Residue replacements in a minibinder against ribosome-binding factor A

The surface this binder covers on ribosome-binding factor A, from the Patescibacteria group, has three main parts: a helix that mixes charged and hydrophobic side chains, a loop containing proline and glycine, and neighbouring strands that present leucine, valine, threonine and tyrosine. The binder is a helical miniprotein of 72 residues.

Target sequence: MTELRVKRFNELIKIELGKIIFDFLDVKPGVLVTVTRVITAPDLFSAAIFISVYPDSKANETFNKLNRLVYQIQQLLNKKLKVRPVPKIIFKRDINPEEAARVEELLKNINE

Starting binder: DFLRGLAIIAKAAASLSKEGLEEYFEYQAKYFFRFAKSKLKESGDDDPERFERLAKEFIKVFKKLLEKREKQ

A model of the two together, with the target as the first chain:
């Protein structure tokens, strides 16, 4: 496995999904939706797509919409990347996009 | 808060390659500017100078990130 190739693939997914979400989701002008991180496991078939929604009061609504449309968003992504294996996307909330170390703390809580 | 939105975008962009950053900037600029315009309008602070200052801050962040890539 080449970490550089996976990193570049994650970057491509991040950018293309950002464009798709901006155009397809019809996000209200007062809501900012950002793809902040993509984690693809090359041998696992899936990619976690971390999304930050601002203001936070719009997060639940936005995630519900993303999940309702995930199949359609997936098809658009597949079309953009059809010359490459395309993992199944799974939307996740970015808990603290400003503090990457907070992810490690949440993992410790899961081990409890 | 516009600064929180800008910080989130900047952190998301920090790990991108030079080519990725240029493409990301183009689409994120549209998104951020639409968001900023809407928020200024809703607050009754529909001031072209305020919007221009926010746009310059966004561009400044992008230029800083790009400069870091060009040193490599």
């Amino acid at each position: 496995m080449t970490e550089l190739r996976v990193k570049r693939f994650n970057e491509l997914i991040k950018i293309e999904l950002g464009k798709i979400i901006f155009d397809f989701l019809d996000v209200k002008p007062g809501v900012l939706v950002t793809v902040t991180r993509v984690i693809t496991a090359p041998d696992l078939f899936s990619a976690a797509i971390f999304i930050s929604v601002y203001p936070d009061s719009k997060a639940n609504e936005t995630f519900n919409k993303l999940n309702r449309l995930v199949y359609q968003i997936q098809q658009l992504l597949n079309k953009k990347l059809k010359v490459r294996p395309v993992p199944k996307i799974i939307f996740k909330r970015d808990i603290n996009p400003e503090e990457a170390a907070r992810v490690e703390e949440l993992l410790k809580n899961i081990n409890e | 808060d516009f600064l929180r939105g800008l910080a989130i975008i900047a952190k998301a962009a920090a790990s991108l390659s030079k080519e990725g950053l240029e493409e990301y900037f183009e689409y994120q600029a549209k998104y951020f500017f639409r968001f900023a315009k809407s928020k200024l309008k809703e607050s009754g602070d529909d001031d072209p100078e305020r919007f221009e200052r926010l746009a310059k801050e966004f561009i400044k962040v992008f230029k800083k990130l790009l400069e870091k890539r060009e040193k490599q």

Every structure and every change in binding here comes from computation, not measurement. Each round makes one or more replacements in the current lead, meaning the best design so far, and is judged against it.

Round 1. The G20→N/E23→Y/F32→V variant is predicted to bind the target far worse. In the lead, binder E23 rests on target I15 and forms a salt bridge with target K19, binder G20 grazes target E11 and I15, and binder F32 has no consistent target contact. The variant cannot be placed reliably on the target. Losing the salt bridge, crowding position 20 or disturbing the binder's own packing could each contribute, but the three replacements cannot be separated.

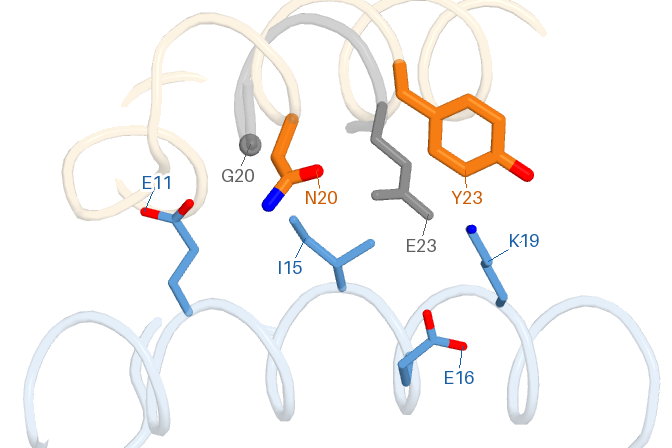
Binder E23→Y and G20→N, overlaid on the earlier pose near target E11, I15, E16 and K19, with old side chains gray, new ones orange and target residues blue. The close-ups each come from a single predicted structure, whose polar contacts are dashed; the text counts only contacts that most of the models share.

Round 2. When you put K11→T/F32→W/F35→I into the binder, predicted affinity falls sharply. Binder F35 normally lies across target G30, V31, L32 and Y54, while binder K11 only brushes target E99. No dependable binding geometry emerges for the variant. A shorter, branched isoleucine may fail to cover the patch that the flat ring spans, though the other two replacements could share the blame.

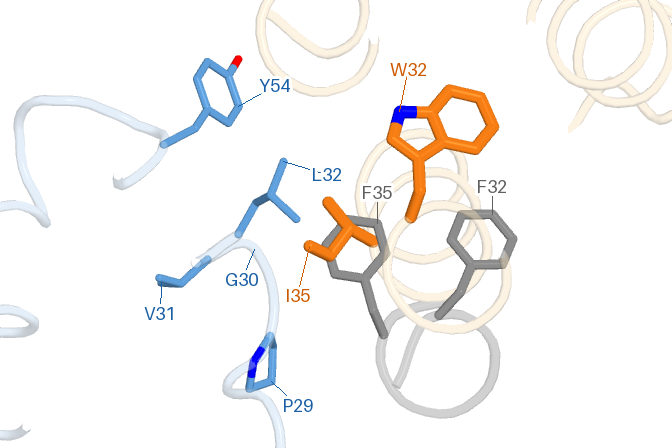
Binder F35→I and F32→W, with target P29, G30, V31, L32 and Y54.

Round 3. Y31→P in the binder is expected to lower affinity for the target. Binder Y31, in helix 2, contacts target F22, V27, L32 and V33 and hydrogen bonds to the V33 backbone. With proline there, the binder's placement becomes uncertain. Proline lacks the aromatic ring, the hydroxyl and the backbone NH that a helix uses, and this lead apparently cannot absorb the change.

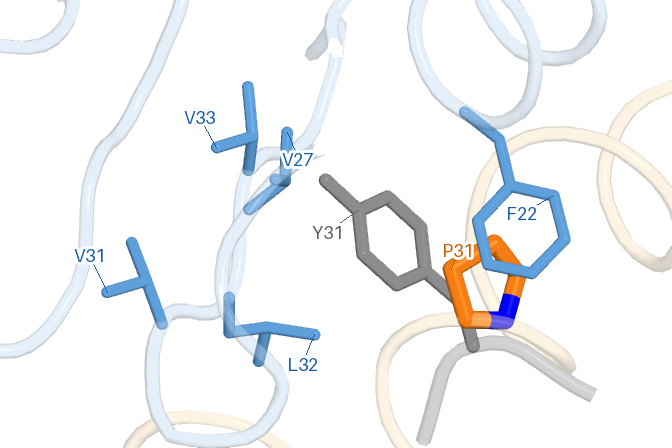
Binder Y31→P, overlaid on the earlier pose beside target F22, V27, L32 and V33.

Round 4. Predicted binding verdict, I8→D/Y31→H/R34→V in the binder: steady. Binder D8 keeps the contact with target T34 and adds a hydrogen bond to target S52, and binder K11 gains a contact with target T36. Meanwhile, binder H31 retains only target F22, and binder V34 hardly reaches that ring, giving up arginine's contacts with target P29 and the V27 backbone. Gains and losses may be cancelling. The starting design remains the lead.

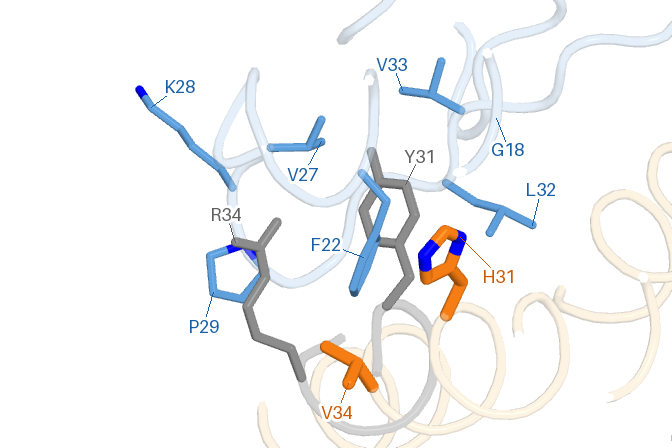
Binder Y31→H and R34→V, with target F22, V27, P29, L32 and V33.

Round 5. The R4→K variant is predicted to bind about as well as the lead and is not kept. In binder helix 1, both side chains lie against target Y54. Either long, positively charged residue seems able to cover that ring.

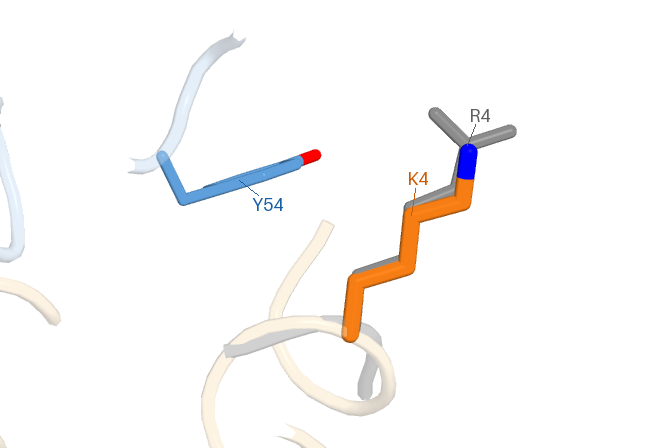
Binder R4→K beside target Y54, with the old binder overlaid on the new pose.

Round 6. When you put D1→N into the binder, computed affinity holds. The binder's first residue hydrogen bonds to target Y54 through its backbone in both cases, which may explain why swapping an acid for an amide matters little. Elsewhere, binder Y24 gains contacts with target K14 and I15, while binder I9 loses target L32. The lead is unchanged.

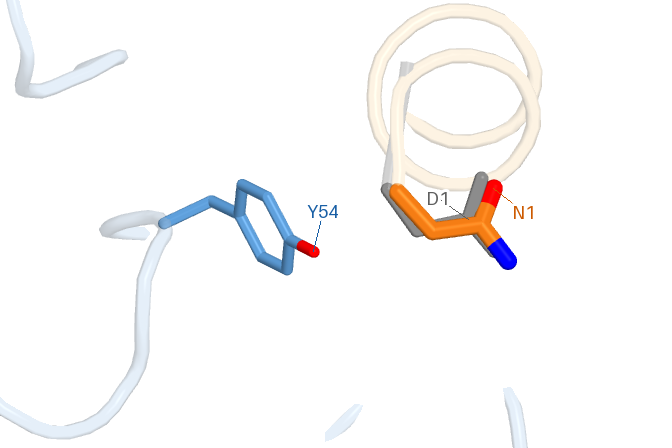
Binder D1→N beside target Y54.

Round 7. S17→H/G20→T/S38→N in the binder is expected to lower affinity. Binder S17, in a loop, uses its side chain to hydrogen bond with target R8 and E11. Histidine merely leans on them, although the backbone bond to E11 survives. Binder N38 still touches target P29 but loses serine's bond to the target G30 backbone. Binder T20 adds a hydrogen bond to target E11 and packing against I15, apparently too little to offset the lost serine bonds.

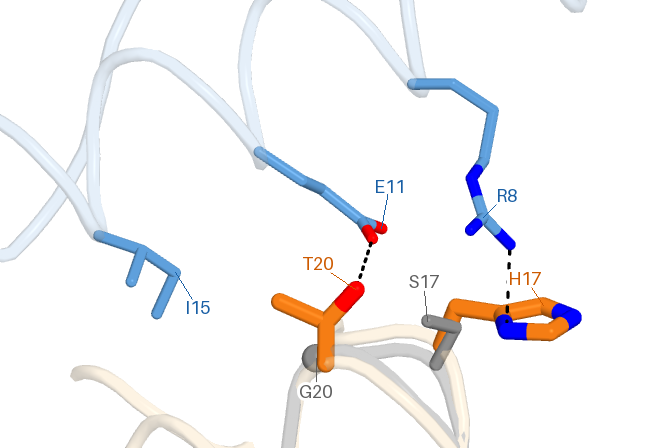
Binder S17→H and G20→T near target R8, E11 and I15, with the old binder overlaid on the new pose.

Round 8. Predicted binding verdict, F35→K in the binder: greatly worsened. The ring that spans target G30, V31, L32 and Y54 gives way to a flexible, charged chain, and the model finds no convincing fit. This single replacement shows that position 35 matters in its own right, probably because that largely nonpolar patch offers little compensation for burying a charge.

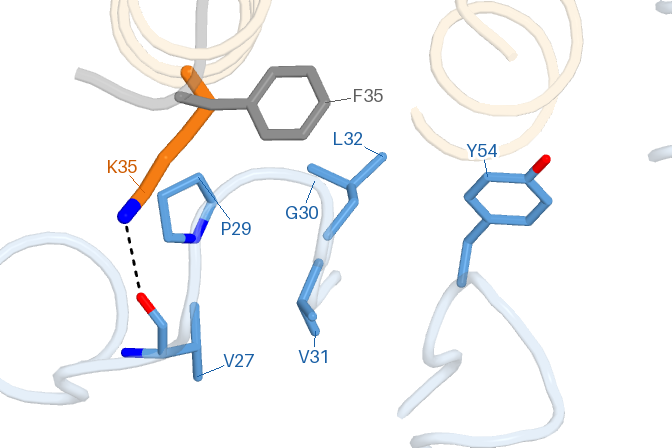
Binder F35→K, with target P29, G30, V31, L32 and Y54.

Round 9. The S15→E/Y24→F/E57→A variant is predicted to bind the target better. Binder S15 only skims target K7, E11 and K14, whereas the longer glutamate reaches from the loop to form a salt bridge with K7. Binder F24, like the tyrosine before it, makes only faint contact near target T34, and binder A57 in helix 3 just reaches target I110. The salt bridge is the most visible gain, but its contribution is not isolated. All three replacements pass into the new lead.

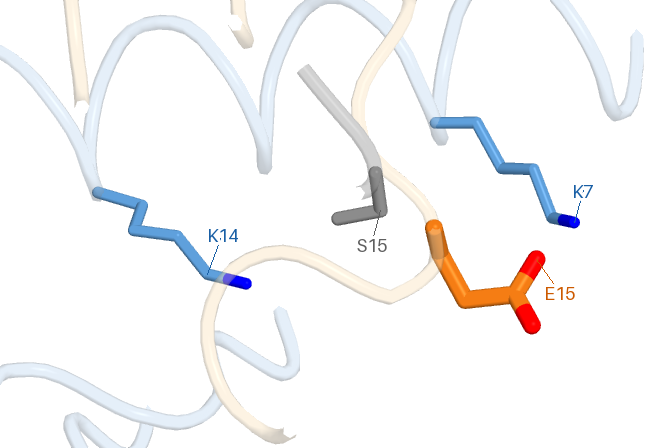
Binder S15→E, with target K7 and K14.

Round 10. When you put A57→K into the binder, predicted affinity stays about level. Lysine trades alanine's glancing contact with target I110 for packing against target N111, and binder R4 gains a salt bridge with target E104. These additions near the target's C-terminus bring no clear benefit, so alanine stays.

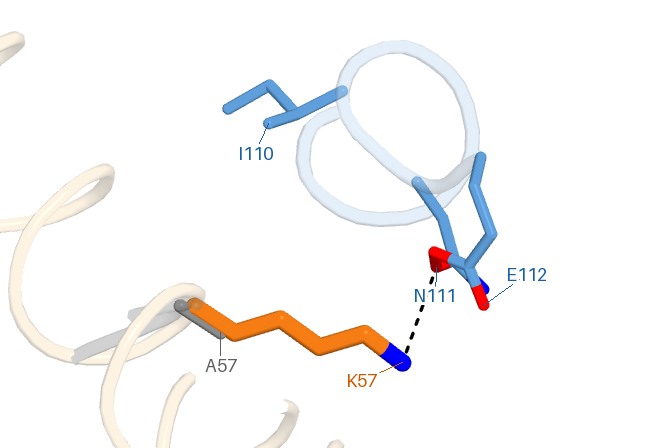
Binder A57→K, with target I110, N111 and E112.

Round 11. Y31→P in the binder is expected to leave the current lead's affinity intact. Here tyrosine contacts target F22, L32 and V33 and bonds to the F22 backbone, and proline keeps only the packing against F22. Binder L6 picks up target L107, and the binder G20 backbone bonds to target E11. These gains, or the round 9 replacements, may cushion the loss seen in round 3, so the cost of a replacement appears to depend on the surrounding sequence. Tyrosine is retained.

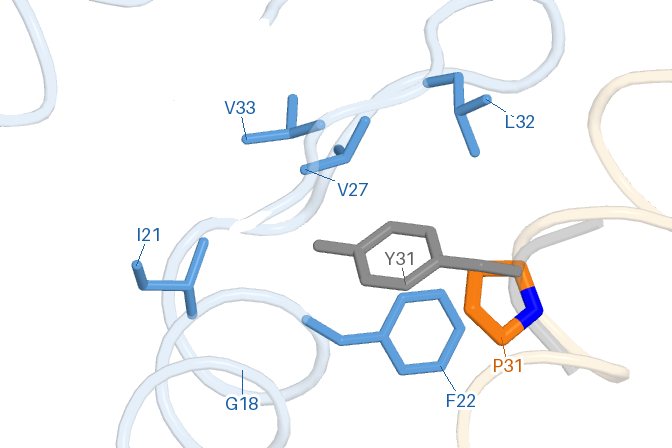
Binder Y31→P, with target G18, F22, L32 and V33.

Round 12. Predicted binding verdict, A7→I in the binder: steady. Alanine in binder helix 1 already meets target V103 and E104, and isoleucine extends this to target A100. Binder K64 also bonds to the target L106 backbone. There seems to be room for bulk here but little reward, and the lead keeps alanine.

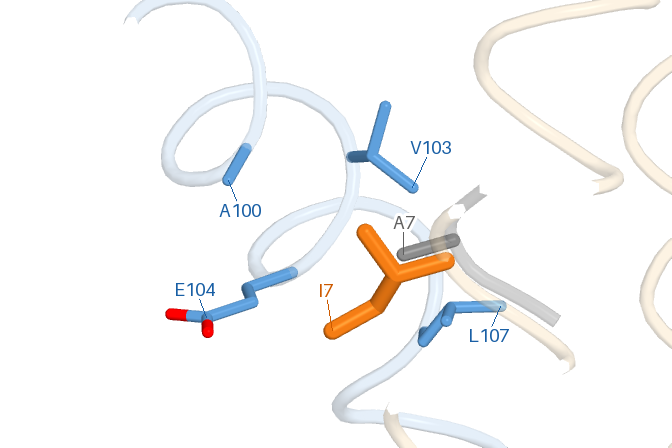
Binder A7→I, with target A100, V103, E104 and L107.

Round 13. The R4→Y/K11→Y/K39→F variant is predicted to bind far worse. In the current lead, binder R4 lies on target Y54, binder K11 forms a salt bridge with target D94 and touches E99, and binder K39 sits against target G30. With all three positive residues turned aromatic, no trustworthy complex is obtained. The lost salt bridge and the added rigid bulk are both plausible causes, and no single position can be blamed.

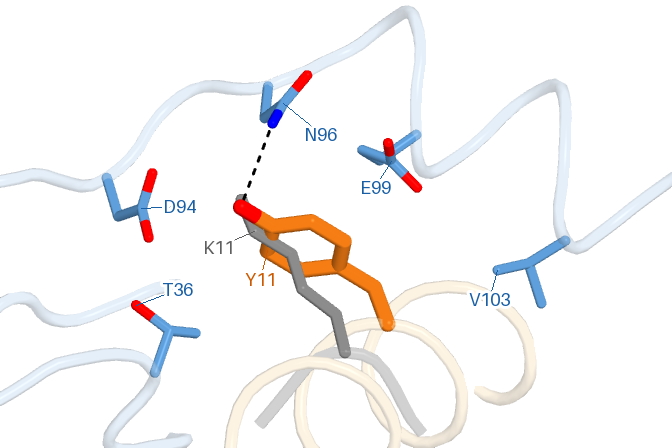
Binder K11→Y, with target T36, D94, N96, E99 and V103.

Round 14. When you put E23→R into the binder, modelled affinity holds. Glutamate pairs with target K19 while sitting near the like-charged target E16. Arginine reverses this, pairing with E16 while sitting near K19, and both residues contact target I15. Each charge gets one attraction and one repulsion, which probably explains the tie. The lead keeps glutamate.

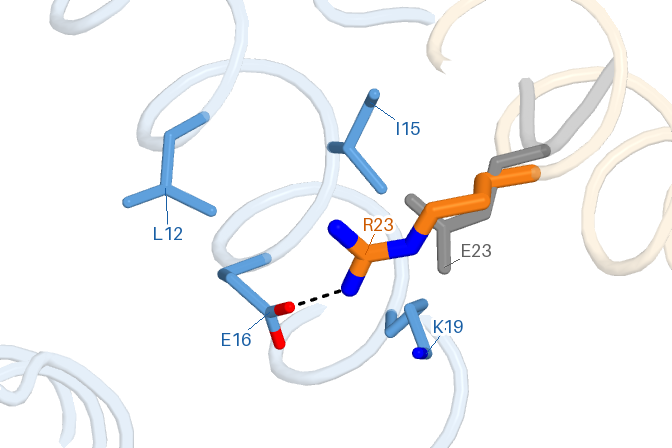
Binder E23→R, with target L12, I15, E16 and K19.

Round 15. A7→N in the binder is expected to leave affinity about the same. Where alanine touches target V103 and E104, asparagine contacts target A100 and V103 and hydrogen bonds to both backbones. Those bonds may only repay the cost of taking the amide out of water. As in round 12, this position looks tolerant, and the replacement is not adopted.

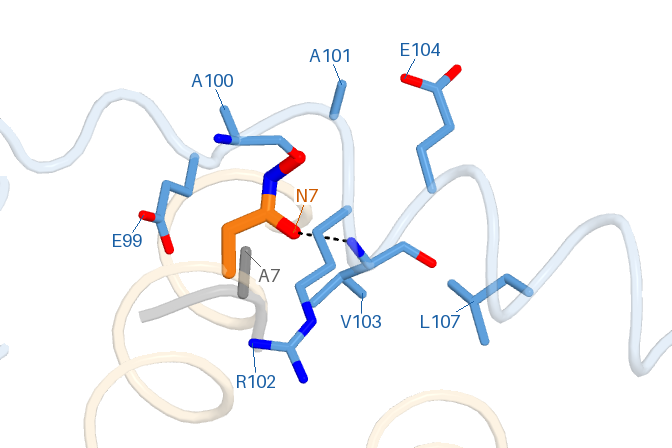
Binder A7→N, with target A100, V103, E104 and their neighbours.

Round 16. Predicted binding verdict, L16→N in the binder: much worse. Binder L16, in the loop between helices 1 and 2, rests against target E11, and the asparagine variant has no well-defined position on the target. That contact alone hardly explains so large a drop. Leucine may also hold the loop in shape so that binder E15 and S17 can meet their partners.

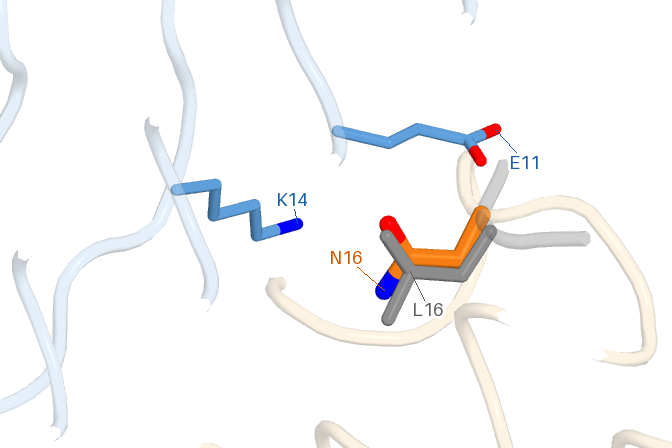
Binder L16→N, with target E11 and K14.

Round 17. The Y27→V variant is predicted to bind the target better and becomes the current lead. In binder helix 2, valine keeps tyrosine's contacts with target G18 and K19 but drops I15. Binder F24 now meets target K14, and binder Y31 and K60 bond to the backbones of target G18 and I110, respectively. In exchange, binder Y31 leaves target L32 and binder R34 loses its bond to the target V27 backbone. A smaller side chain opposite the glycine may let the two helices settle together more comfortably.

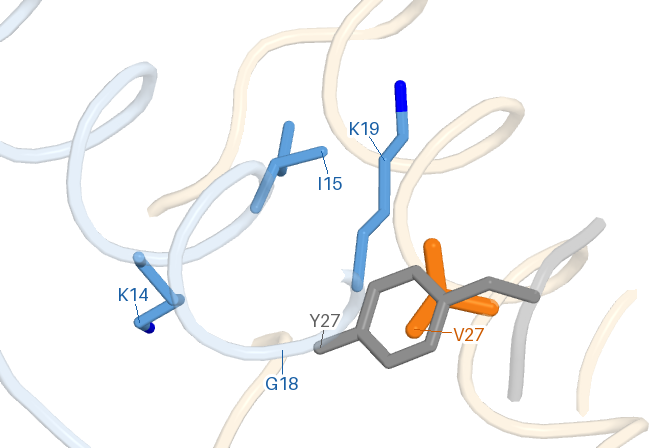
Binder Y27→V, with target K14, I15, G18 and K19.

Round 18. When you put D1→S into the binder, predicted affinity rises, and serine is kept. Aspartate's side-chain hydrogen bond to target Y54 gives way to one from the serine backbone, and binder E23 no longer sits close to the like charge of target E16. Removing the charge with asparagine makes no clear difference in round 6, so serine's small size or the newer background may matter. The contacts do not settle which.

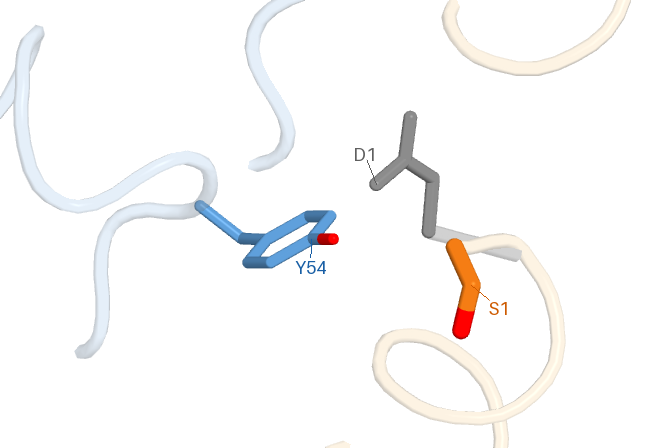
Binder D1→S beside target Y54.

The best design overall comes from round 18 and carries D1→S/S15→E/Y24→F/Y27→V/E57→A. It is predicted to bind far better than the starting binder, with a confidently modelled interface.

Final binder: SFLRGLAIIAKAAAELSKEGLEEFFEVQAKYFFRFAKSKLKESGDDDPERFERLAKAFIKVFKKLLEKREKQ

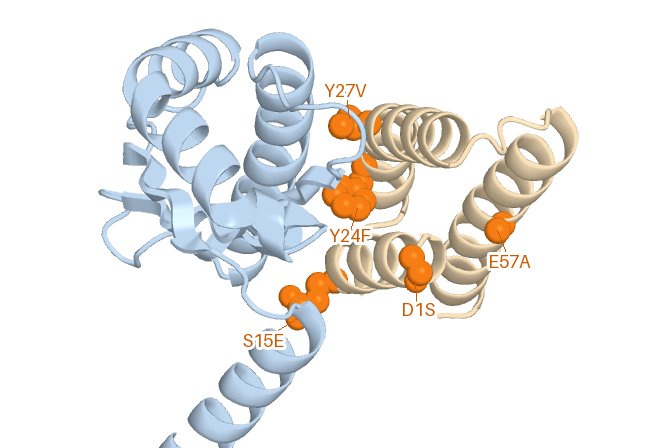
The whole final complex, with the target pale blue, the binder pale orange and side chains that differ from the start shown as orange spheres.

For this target, the predictions most clearly favor keeping two hydrophobic binder residues: F35, over target G30, V31, L32 and Y54, and L16, beside target E11. They also favor a compact valine at binder position 27, facing target G18 and K19, and serine at position 1, next to target Y54. Support is less direct for the hydrogen-bonding binder serines 17 and 38 and for an acid at position 15 facing target K7, because these are only changed in groups. Binder Y31 covers target F22 and V33, although its importance depends on the background.

Binder positions 7, 23 and 57 each accept quite different side chains, and position 4 accepts either arginine or lysine. The predictions argue against lysine at binder position 35, asparagine at 16, and turning the positive residues at 4, 11 and 39 aromatic all at once. They give little reason to chase extra contacts with the target's C-terminal stretch.